The target was the RQC P-site tRNA stabilizing factor from Bacillota.

Target sequence: MRLDKFLKVSRVIKRRTVANEAADGGRVSINGKVVKPSYEVKVGDVVEIKFGDKISKFEIIQIPKVQGKDIGEYIKIL

Starting antibody Fv, numbered sequentially along each chain: VH: DVKLQESGGGLVQPGGSLKLSCAASGFTFSSYDMSWVRQTPEKRLEWVAYIFSSGSSTYYPDTVKGRFTISRDNAKNTLYLQMNSLKEDTAMYYCARIDRLDLFSLGFDVWGAGTTVTVSS VL: DIQMTQSPSSLSASLGGKVTITCKASQDIINDVAWYQHKPGKGPRLLIHYASRLEPGIPSRFSGSGSGRDYSFSISNLEPEDIATYYCLQDYDDFTFGGGTKLEIK

Predicted starting complex, target first:
Amino acid sequence: MRLDKFLKVSRVIKRRTVANEAADGGRVSINGKVVKPSYEVKVGDVVEIKFGDKISKFEIIQIPKVQGKDIGEYIKIL
Amino acid sequence: DVKLQESGGGLVQPGGSLKLSCAASGFTFSSYDMSWVRQTPEKRLEWVAYIFSSGSSTYYPDTVKGRFTISRDNAKNTLYLQMNSLKEDTAMYYCARIDRLDLFSLGFDVWGAGTTVTVSS
Amino acid sequence: DIQMTQSPSSLSASLGGKVTITCKASQDIINDVAWYQHKPGKGPRLLIHYASRLEPGIPSRFSGSGSGRDYSFSISNLEPEDIATYYCLQDYDDFTFGGGTKLEIK
């Protein structure tokens, strides 16, 4: 699954176009490296997101087939 | 102190145009997404525009899409709203900073005091 | 569009009392609700996000609760500074405010 789609379906970023721009703008790192919106996410990836002066960090624990019902199904907050 | 100050409001005729400005201080303006929110005479709050920190992408509700343009100048710490083809747009217009309040929530965490736009013939 | 139906539109209460304001969403919004205070001549002030999370510096007499479509906001131990209009906001899809509640203290 593309990173921008994952961020949307996990509800970390609610709009896919916003998720795409966040990743393309260098706000998203995977395992310490800035990635493109098209990055293929995998279980165990550690994601960091910059927004303003804040950094949010989580681990991907499951990749959804469709938009999930509960965000606890897909990520572990770090 | 984080501060936002709007300006450029006034009286305009229907079909007219007006450009609002918002001066930002006390934070790294280029790191934050920004928005315009308006309060109607009926005291309803309505989101009207959203812009990315870089200025690369913009979003609008259908009520203003095609008539309003949000823009920013990160070198001047200034947000803008160009309003064209004005009609039922009389309101107090607020500049608002968007922040990620936690992993799952966005919010308008800093607001200006507003500038008034009156559309009347 | 997600609609937010806020009730009541106005209310009056005594100092030291408690008030509760409700917002009903047109769909499940999974706690994506914030509450704002608005006083004349000032911009709105964020009080609560994610249904129940108090913003830094907001007194604990402000509270929020709810789930699904149904959300509540309460102020206990009312003080004169609480005279304001209060709004809910959903941020699940775009941004939609409730109609507002004007609080007066008698």

All structures and outcomes here came from computational prediction, and none was measured in an assay.

The first variant combined Y to E at position 32 and F to S at 104 in VH with I to P at 30 and D to E at 32 in VL. VH Y32 had hydrogen-bonded to target D53, and VH F104 had rested against target V12, I71 and I75. VL I30 had touched target R11, and VL D32 had formed salt bridges with R11 and K14. The combination was predicted to be damaging. No reliable binding geometry emerged. Lost hydrophobic burial and a new carboxylate near D53 were plausible causes, though neither was isolated.

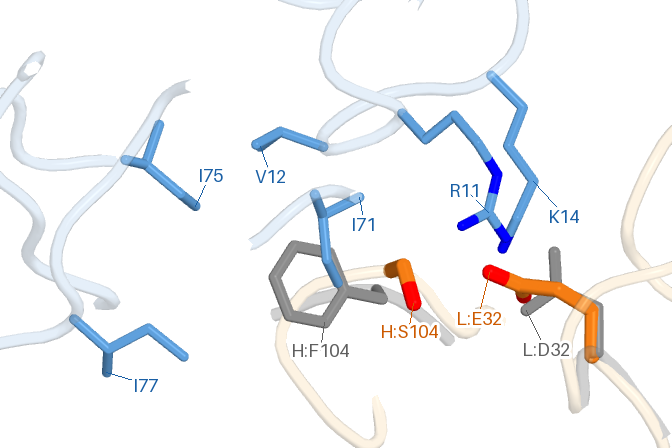
VH F to S at 104 and VL D to E at 32, overlaid on the earlier pose near target R11, V12, K14 and I71, with old side chains gray, new ones orange and target residues blue. Dashes in these pictures mark polar contacts in a single prediction; the text counts only contacts that most of the models share.

The second variant changed D to Q at position 99 and R to F at 100 in VH, and D to A at 91 and D to G at 94 in VL. The aspartates had paired with target K54, K14 and R15, respectively, while R100 had touched target F51 and hydrogen-bonded to the V12 backbone. Predicted binding was about the same, and the starting design was retained. VH F100 still lay against F51, but the substituted aspartates' salt bridges were gone. Those pairs were apparently dispensable here, or their loss was offset.

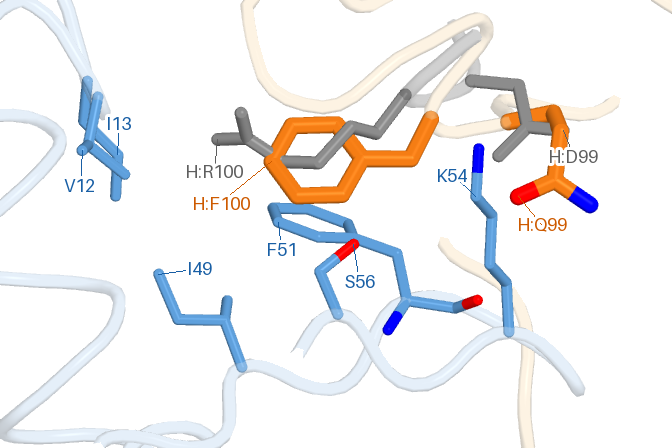
VH R to F at 100 and D to Q at 99, with target V12, F51 and K54.

Next came Y to K at VH position 32 alone, replacing the tyrosine that lay against target G52 and D53 and hydrogen-bonded to the latter. This was predicted to impair binding. The model could not place the variant with confidence. Although lysine complements aspartate in charge, it probably could not reproduce the ring's flat surface and well-placed hydroxyl.

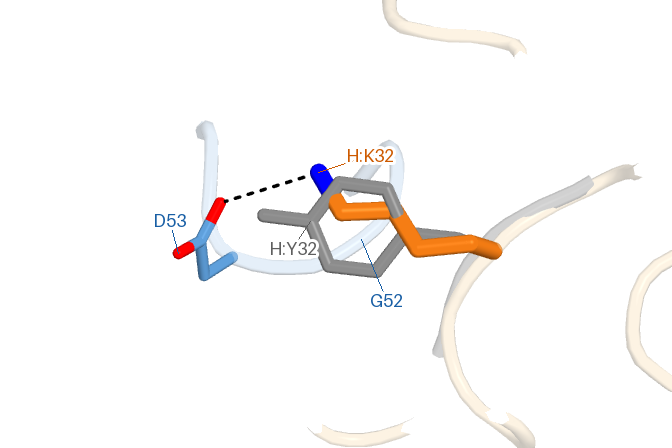
VH Y to K at 32, with target G52 and D53.

D to W at VH position 99 replaced the salt-bridge partner of target K54 with a large aromatic residue. The modelled interface deteriorated. No dependable pose was found, but since glutamine had been tolerated in combination, bulk seemed a likelier problem than lost charge.

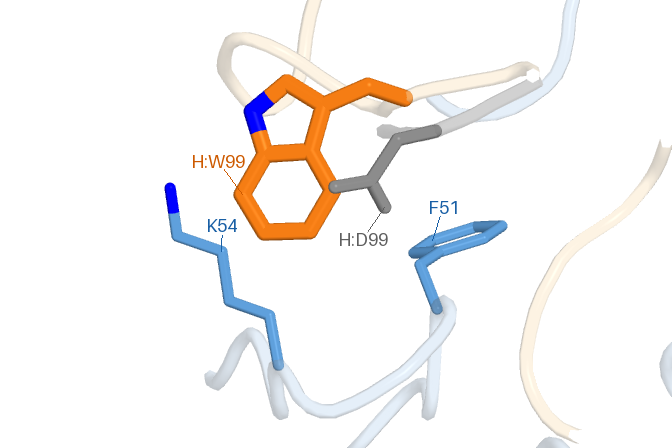
VH D to W at 99, with target F51 and K54.

VH L106, in CDR-H3, had leaned against target F51. Changing L to W at this position was predicted to be damaging. The arrangement of the complex became uncertain, perhaps because an indole ring needed more room than the leucine had occupied.

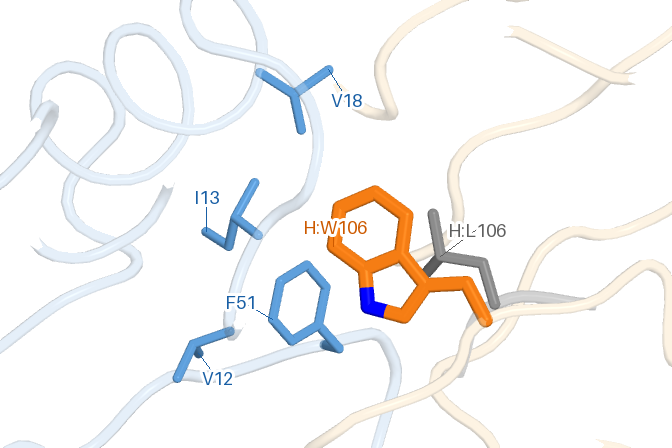
VH L to W at 106, with target V12, I13, V18 and F51.

The following variant carried S to H at position 31, L to D at 101 and F to Y at 104 in VH, plus I to W at VL 29. S31 had made a backbone hydrogen bond with target G52, and F104 had covered the hydrophobic patch around target V12. L101 and I29 had only grazed target K54 and R11, respectively. Together the substitutions were predicted to impair binding. Without a trustworthy pose, the cause stayed open, although a hydroxyl at 104 might have been costly to bury.

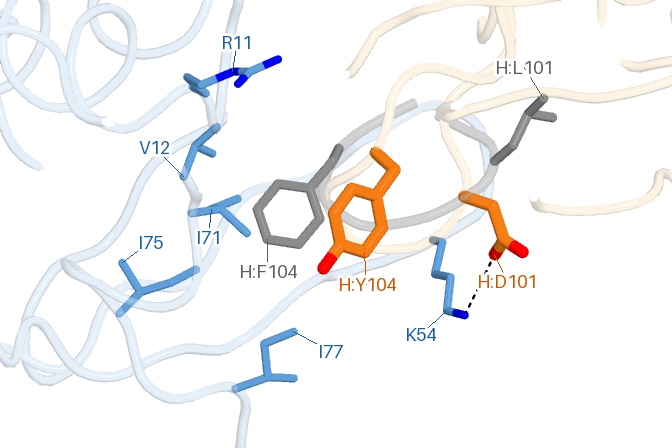
VH F to Y at 104 and L to D at 101, with target V12, K54, I71 and I75.

F to L at position 52, R to F at 100 and L to F at 103 in VH were then combined with I to E at VL 30. F52 had contacted V18 and E21 on the target helix, R100 had engaged target V12, F51 and K54, L103 had nestled among target V12, F58, I75 and I77, and I30 had touched target R11. The modelled interface deteriorated. The variant had no well-defined placement, and no single substitution could be blamed.

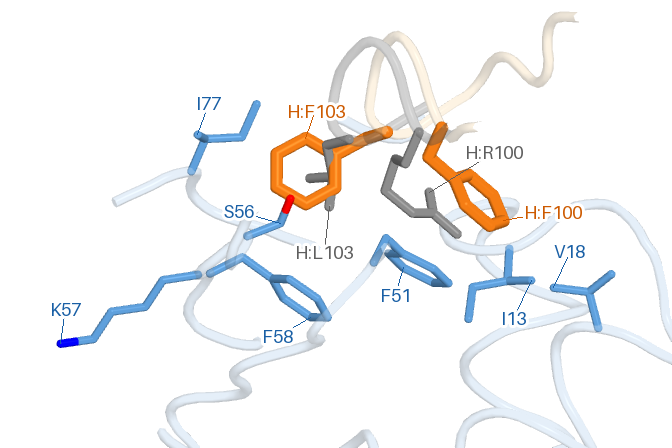
VH L to F at 103 and R to F at 100, with target F51, S56, F58 and I77.

Another variant joined D to F at position 33 and R to N at 100 in VH with I to L at 29 and D to N at 32 in VL. VH D33 had paired with target R27, and VL D32 with R11 and K14. R100 had lain against target F51, while I29 had scarcely reached R11. This set was predicted to be damaging. It gave no credible pose. Removing acidic partners from a basic surface may have contributed, though the second variant had withstood such losses elsewhere.

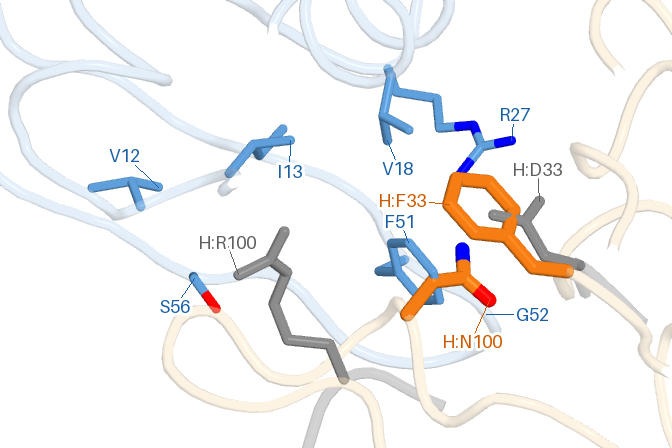
VH R to N at 100 and D to F at 33, overlaid on the earlier pose near target V12, R27 and F51.

I to G at VH position 98 removed a side chain that had contacted target F51. Binding was predicted to be impaired. The model settled on no clear geometry, and glycine may have both left a cavity and loosened the base of CDR-H3.

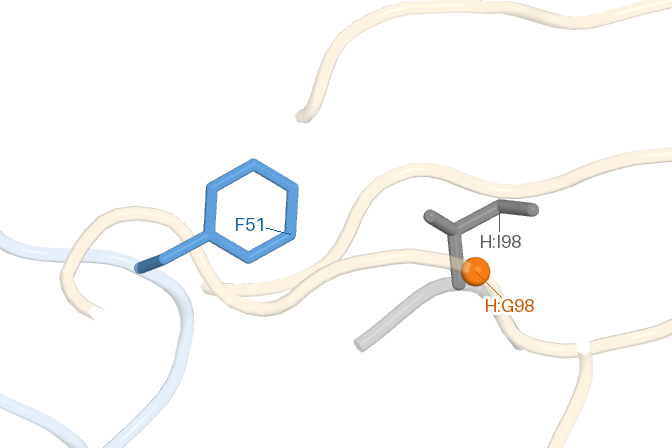
VH I to G at 98, overlaid on the earlier pose beside target F51.

I to F at the same position exchanged that aliphatic neighbor of F51 for an aromatic ring. The substitution was predicted to be damaging. Again no reliable pose resulted. With both a smaller and a larger residue disfavored, the site appeared to suit isoleucine's size and shape.

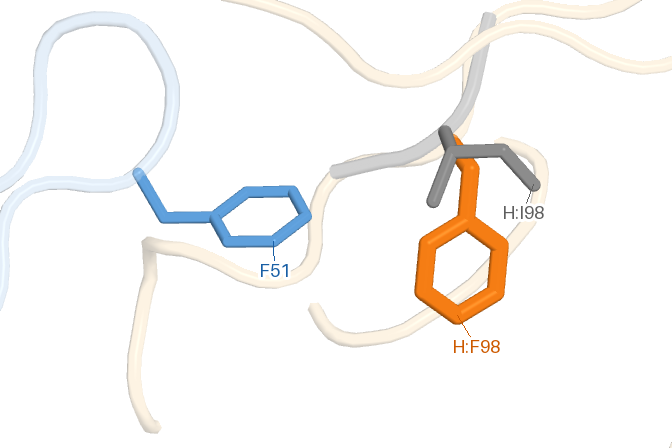
VH I to F at 98, overlaid on the earlier pose beside target F51.

The next variant introduced Y to K at position 59 and L to R at 103 in VH, with D to I at 91 and Y to R at 92 in VL. Y59 had contacted target T17 and V18, and L103 the hydrophobic surface around target F58. D91 had paired with target K14, and Y92 had lain along target R11. The modelled interface deteriorated. Its geometry could not be trusted, but added positive charge plausibly suited neither the target's basic loop nor its nonpolar patch.

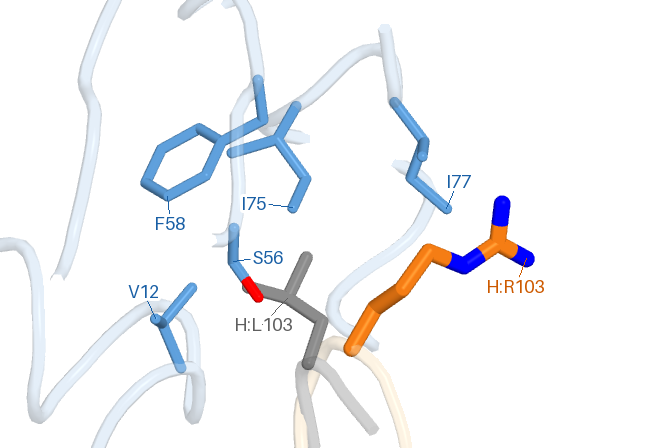
VH L to R at 103, with target V12, F58, I75 and I77.

F to G at VH position 52 removed the CDR-H2 ring that had rested against target V18 and E21. The modelled interface improved greatly, and this variant became the best design so far. Glycine itself hardly reached E21, but the backbones of VH S54 and G55 now hydrogen-bonded to it. The ring had probably held the loop away from the helix, so giving up one residue's contacts let its neighbors fit better.

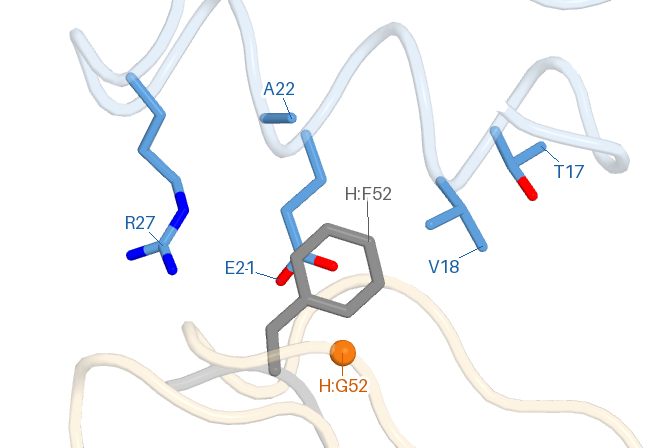
VH F to G at 52, with target T17, V18, E21 and R27.

On this background, R to F at VH position 100 was tested alone. The arginine had touched target F51 and hydrogen-bonded to the V12 backbone. The substitution was predicted to be severely damaging. No convincing pose remained. Phenylalanine could not supply that hydrogen bond, but its tolerance in the second variant suggested that the cost depended on the surrounding residues.

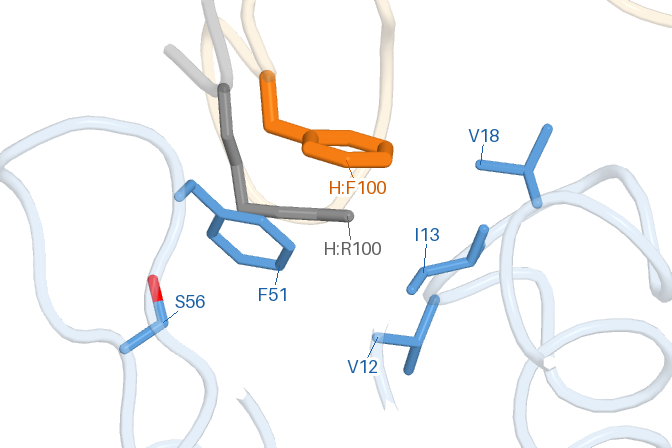
VH R to F at 100, with target V12, I13 and F51.

D to Q at VH position 99 was also tried alone, replacing the aspartate paired with target K54. It was predicted to be advantageous and joined VH G52 in the best design so far. Glutamine lay against K54 without a salt bridge. Exposed ion pairs often gain little after the cost of shedding water, so a neutral side chain may have fitted more cheaply, without tryptophan's bulk.

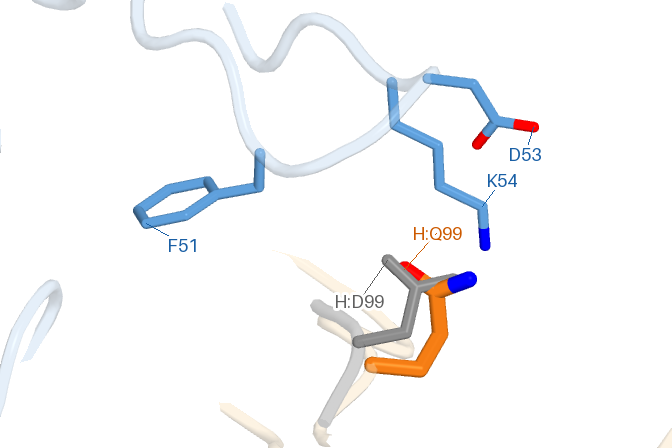
VH D to Q at 99, with target F51, D53 and K54.

S to N at VH position 57 enlarged a residue that had fitted against target T17, V18 and E21, hydrogen-bonding to E21 and the T17 backbone. This was predicted to impair binding greatly. Asparagine kept those hydrogen bonds, but the VH G55 and S56 backbones lost theirs to E21, and new contacts elsewhere did not compensate. The larger side chain probably displaced the loop from the helix.

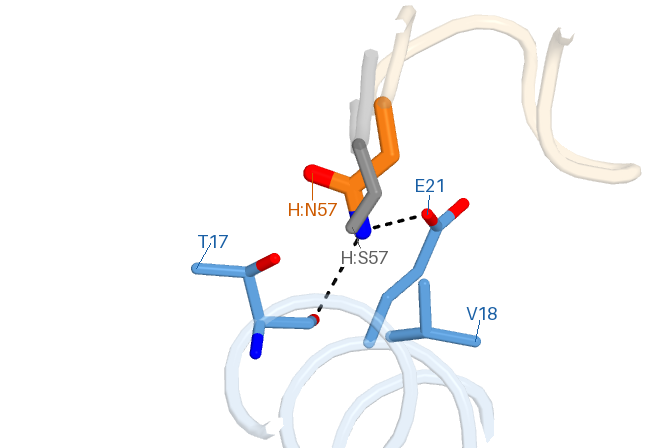
VH S to N at 57, with target T17, V18 and E21.

Four VH substitutions followed: S to G at position 56, R to F at 100, D to T at 102 and L to F at 103. S56 had hydrogen-bonded to target E21, R100 had engaged target V12 and F51, D102 had made no lasting contact, and L103 had touched target V12, F58, I75 and I77. The modelled interface improved, and all four were carried forward. F100 lay against F51 and F103 against I77, while G56 and T102 made little or no contact. VH F104 now also reached F51, and the VH S53 and S57 backbones bonded to E21. Because F100 had been damaging alone, the gain probably reflected a joint rearrangement.

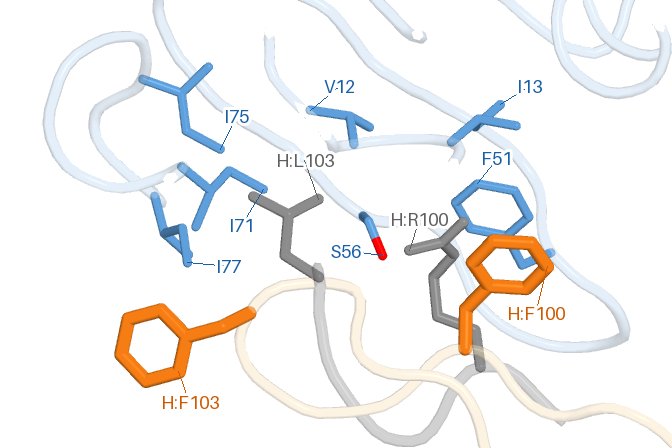
VH L to F at 103 and R to F at 100, with target V12, F51, I75 and I77.

A further VH variant combined Y to K at position 50, S to T at 53, S to I at 57 and L to M at 101. Y50 had touched target V18, both serines had hydrogen-bonded to target E21, and L101 had made no persistent contact. The set was predicted to be severely damaging. VH K50 sat near the like-charged target R15, and positions 53 and 57 no longer bonded to E21, nor did the VH S54 backbone. Repulsion and crowding of CDR-H2 were both plausible, but could not be separated.

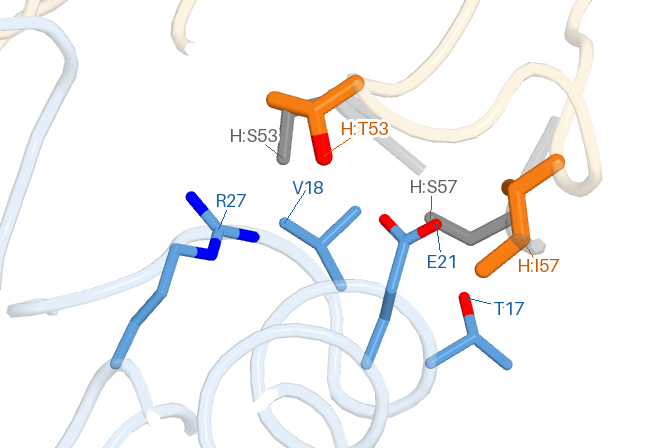
VH S to I at 57 and S to T at 53, with target T17, V18, E21 and R27.

F to L at VH position 103 restored the original residue in place of the ring touching target I77. The reversal was predicted to impair binding. Leucine reached target S56, F58 and I77, yet VH F104 lost contact with F51 and the VH S53 backbone lost its bond to E21. In this background, phenylalanine seemed to help by positioning other residues, despite touching less of the target itself.

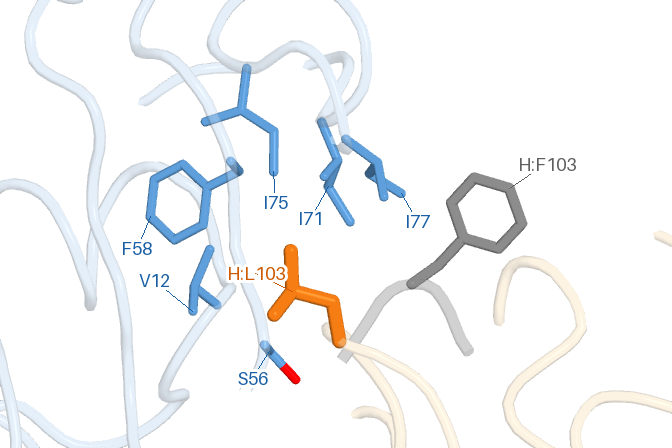
VH F to L at 103, with target S56, F58 and I77.

The best design overall differed from the start only in VH, with G52, G56, Q99, F100, T102 and F103. It was predicted to bind far better, with a confidently modelled interface.

Final sequences: VH: DVKLQESGGGLVQPGGSLKLSCAASGFTFSSYDMSWVRQTPEKRLEWVAYIGSSGGSTYYPDTVKGRFTISRDNAKNTLYLQMNSLKEDTAMYYCARIQFLTFFSLGFDVWGAGTTVTVSS VL: DIQMTQSPSSLSASLGGKVTITCKASQDIINDVAWYQHKPGKGPRLLIHYASRLEPGIPSRFSGSGSGRDYSFSISNLEPEDIATYYCLQDYDDFTFGGGTKLEIK

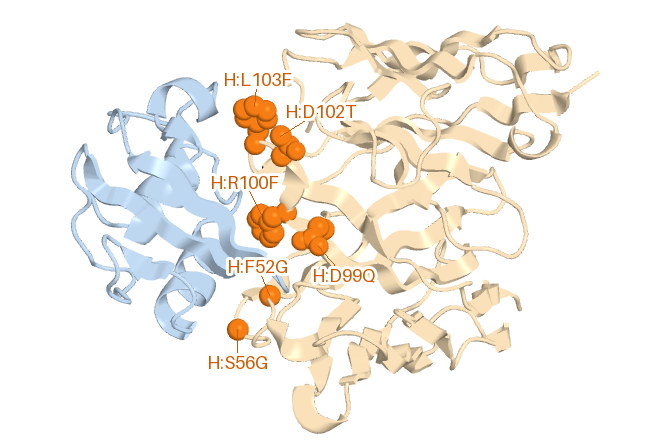
The whole final complex, with the target pale blue, the binder pale orange and the side chains that differ from the start as orange spheres.

The predictions favored a compact CDR-H2 against the target helix, with glycine at VH 52 and serines at 53, 54 and 57 hydrogen-bonding to E21, while VH Y50 and Y59 covered V18. They also favored aromatic CDR-H3 residues on the hydrophobic surface: F104 across target V12, F51, F58, I71 and I75, F103 at I77, and F100 at F51, the last advantageous only as part of a combination. Neutral glutamine was preferred at VH 99, and tyrosine at VH 32 beside target G52 and D53. VL D32, D91 and D94 met target K14 and R15, although the latter two aspartates could be replaced in one combination. The substitutions to avoid were larger residues at VH 57, tryptophan at VH 99 or 106, glycine or phenylalanine at VH 98, lysine at VH 32 and, less certainly, added positive charge near the target's basic loop.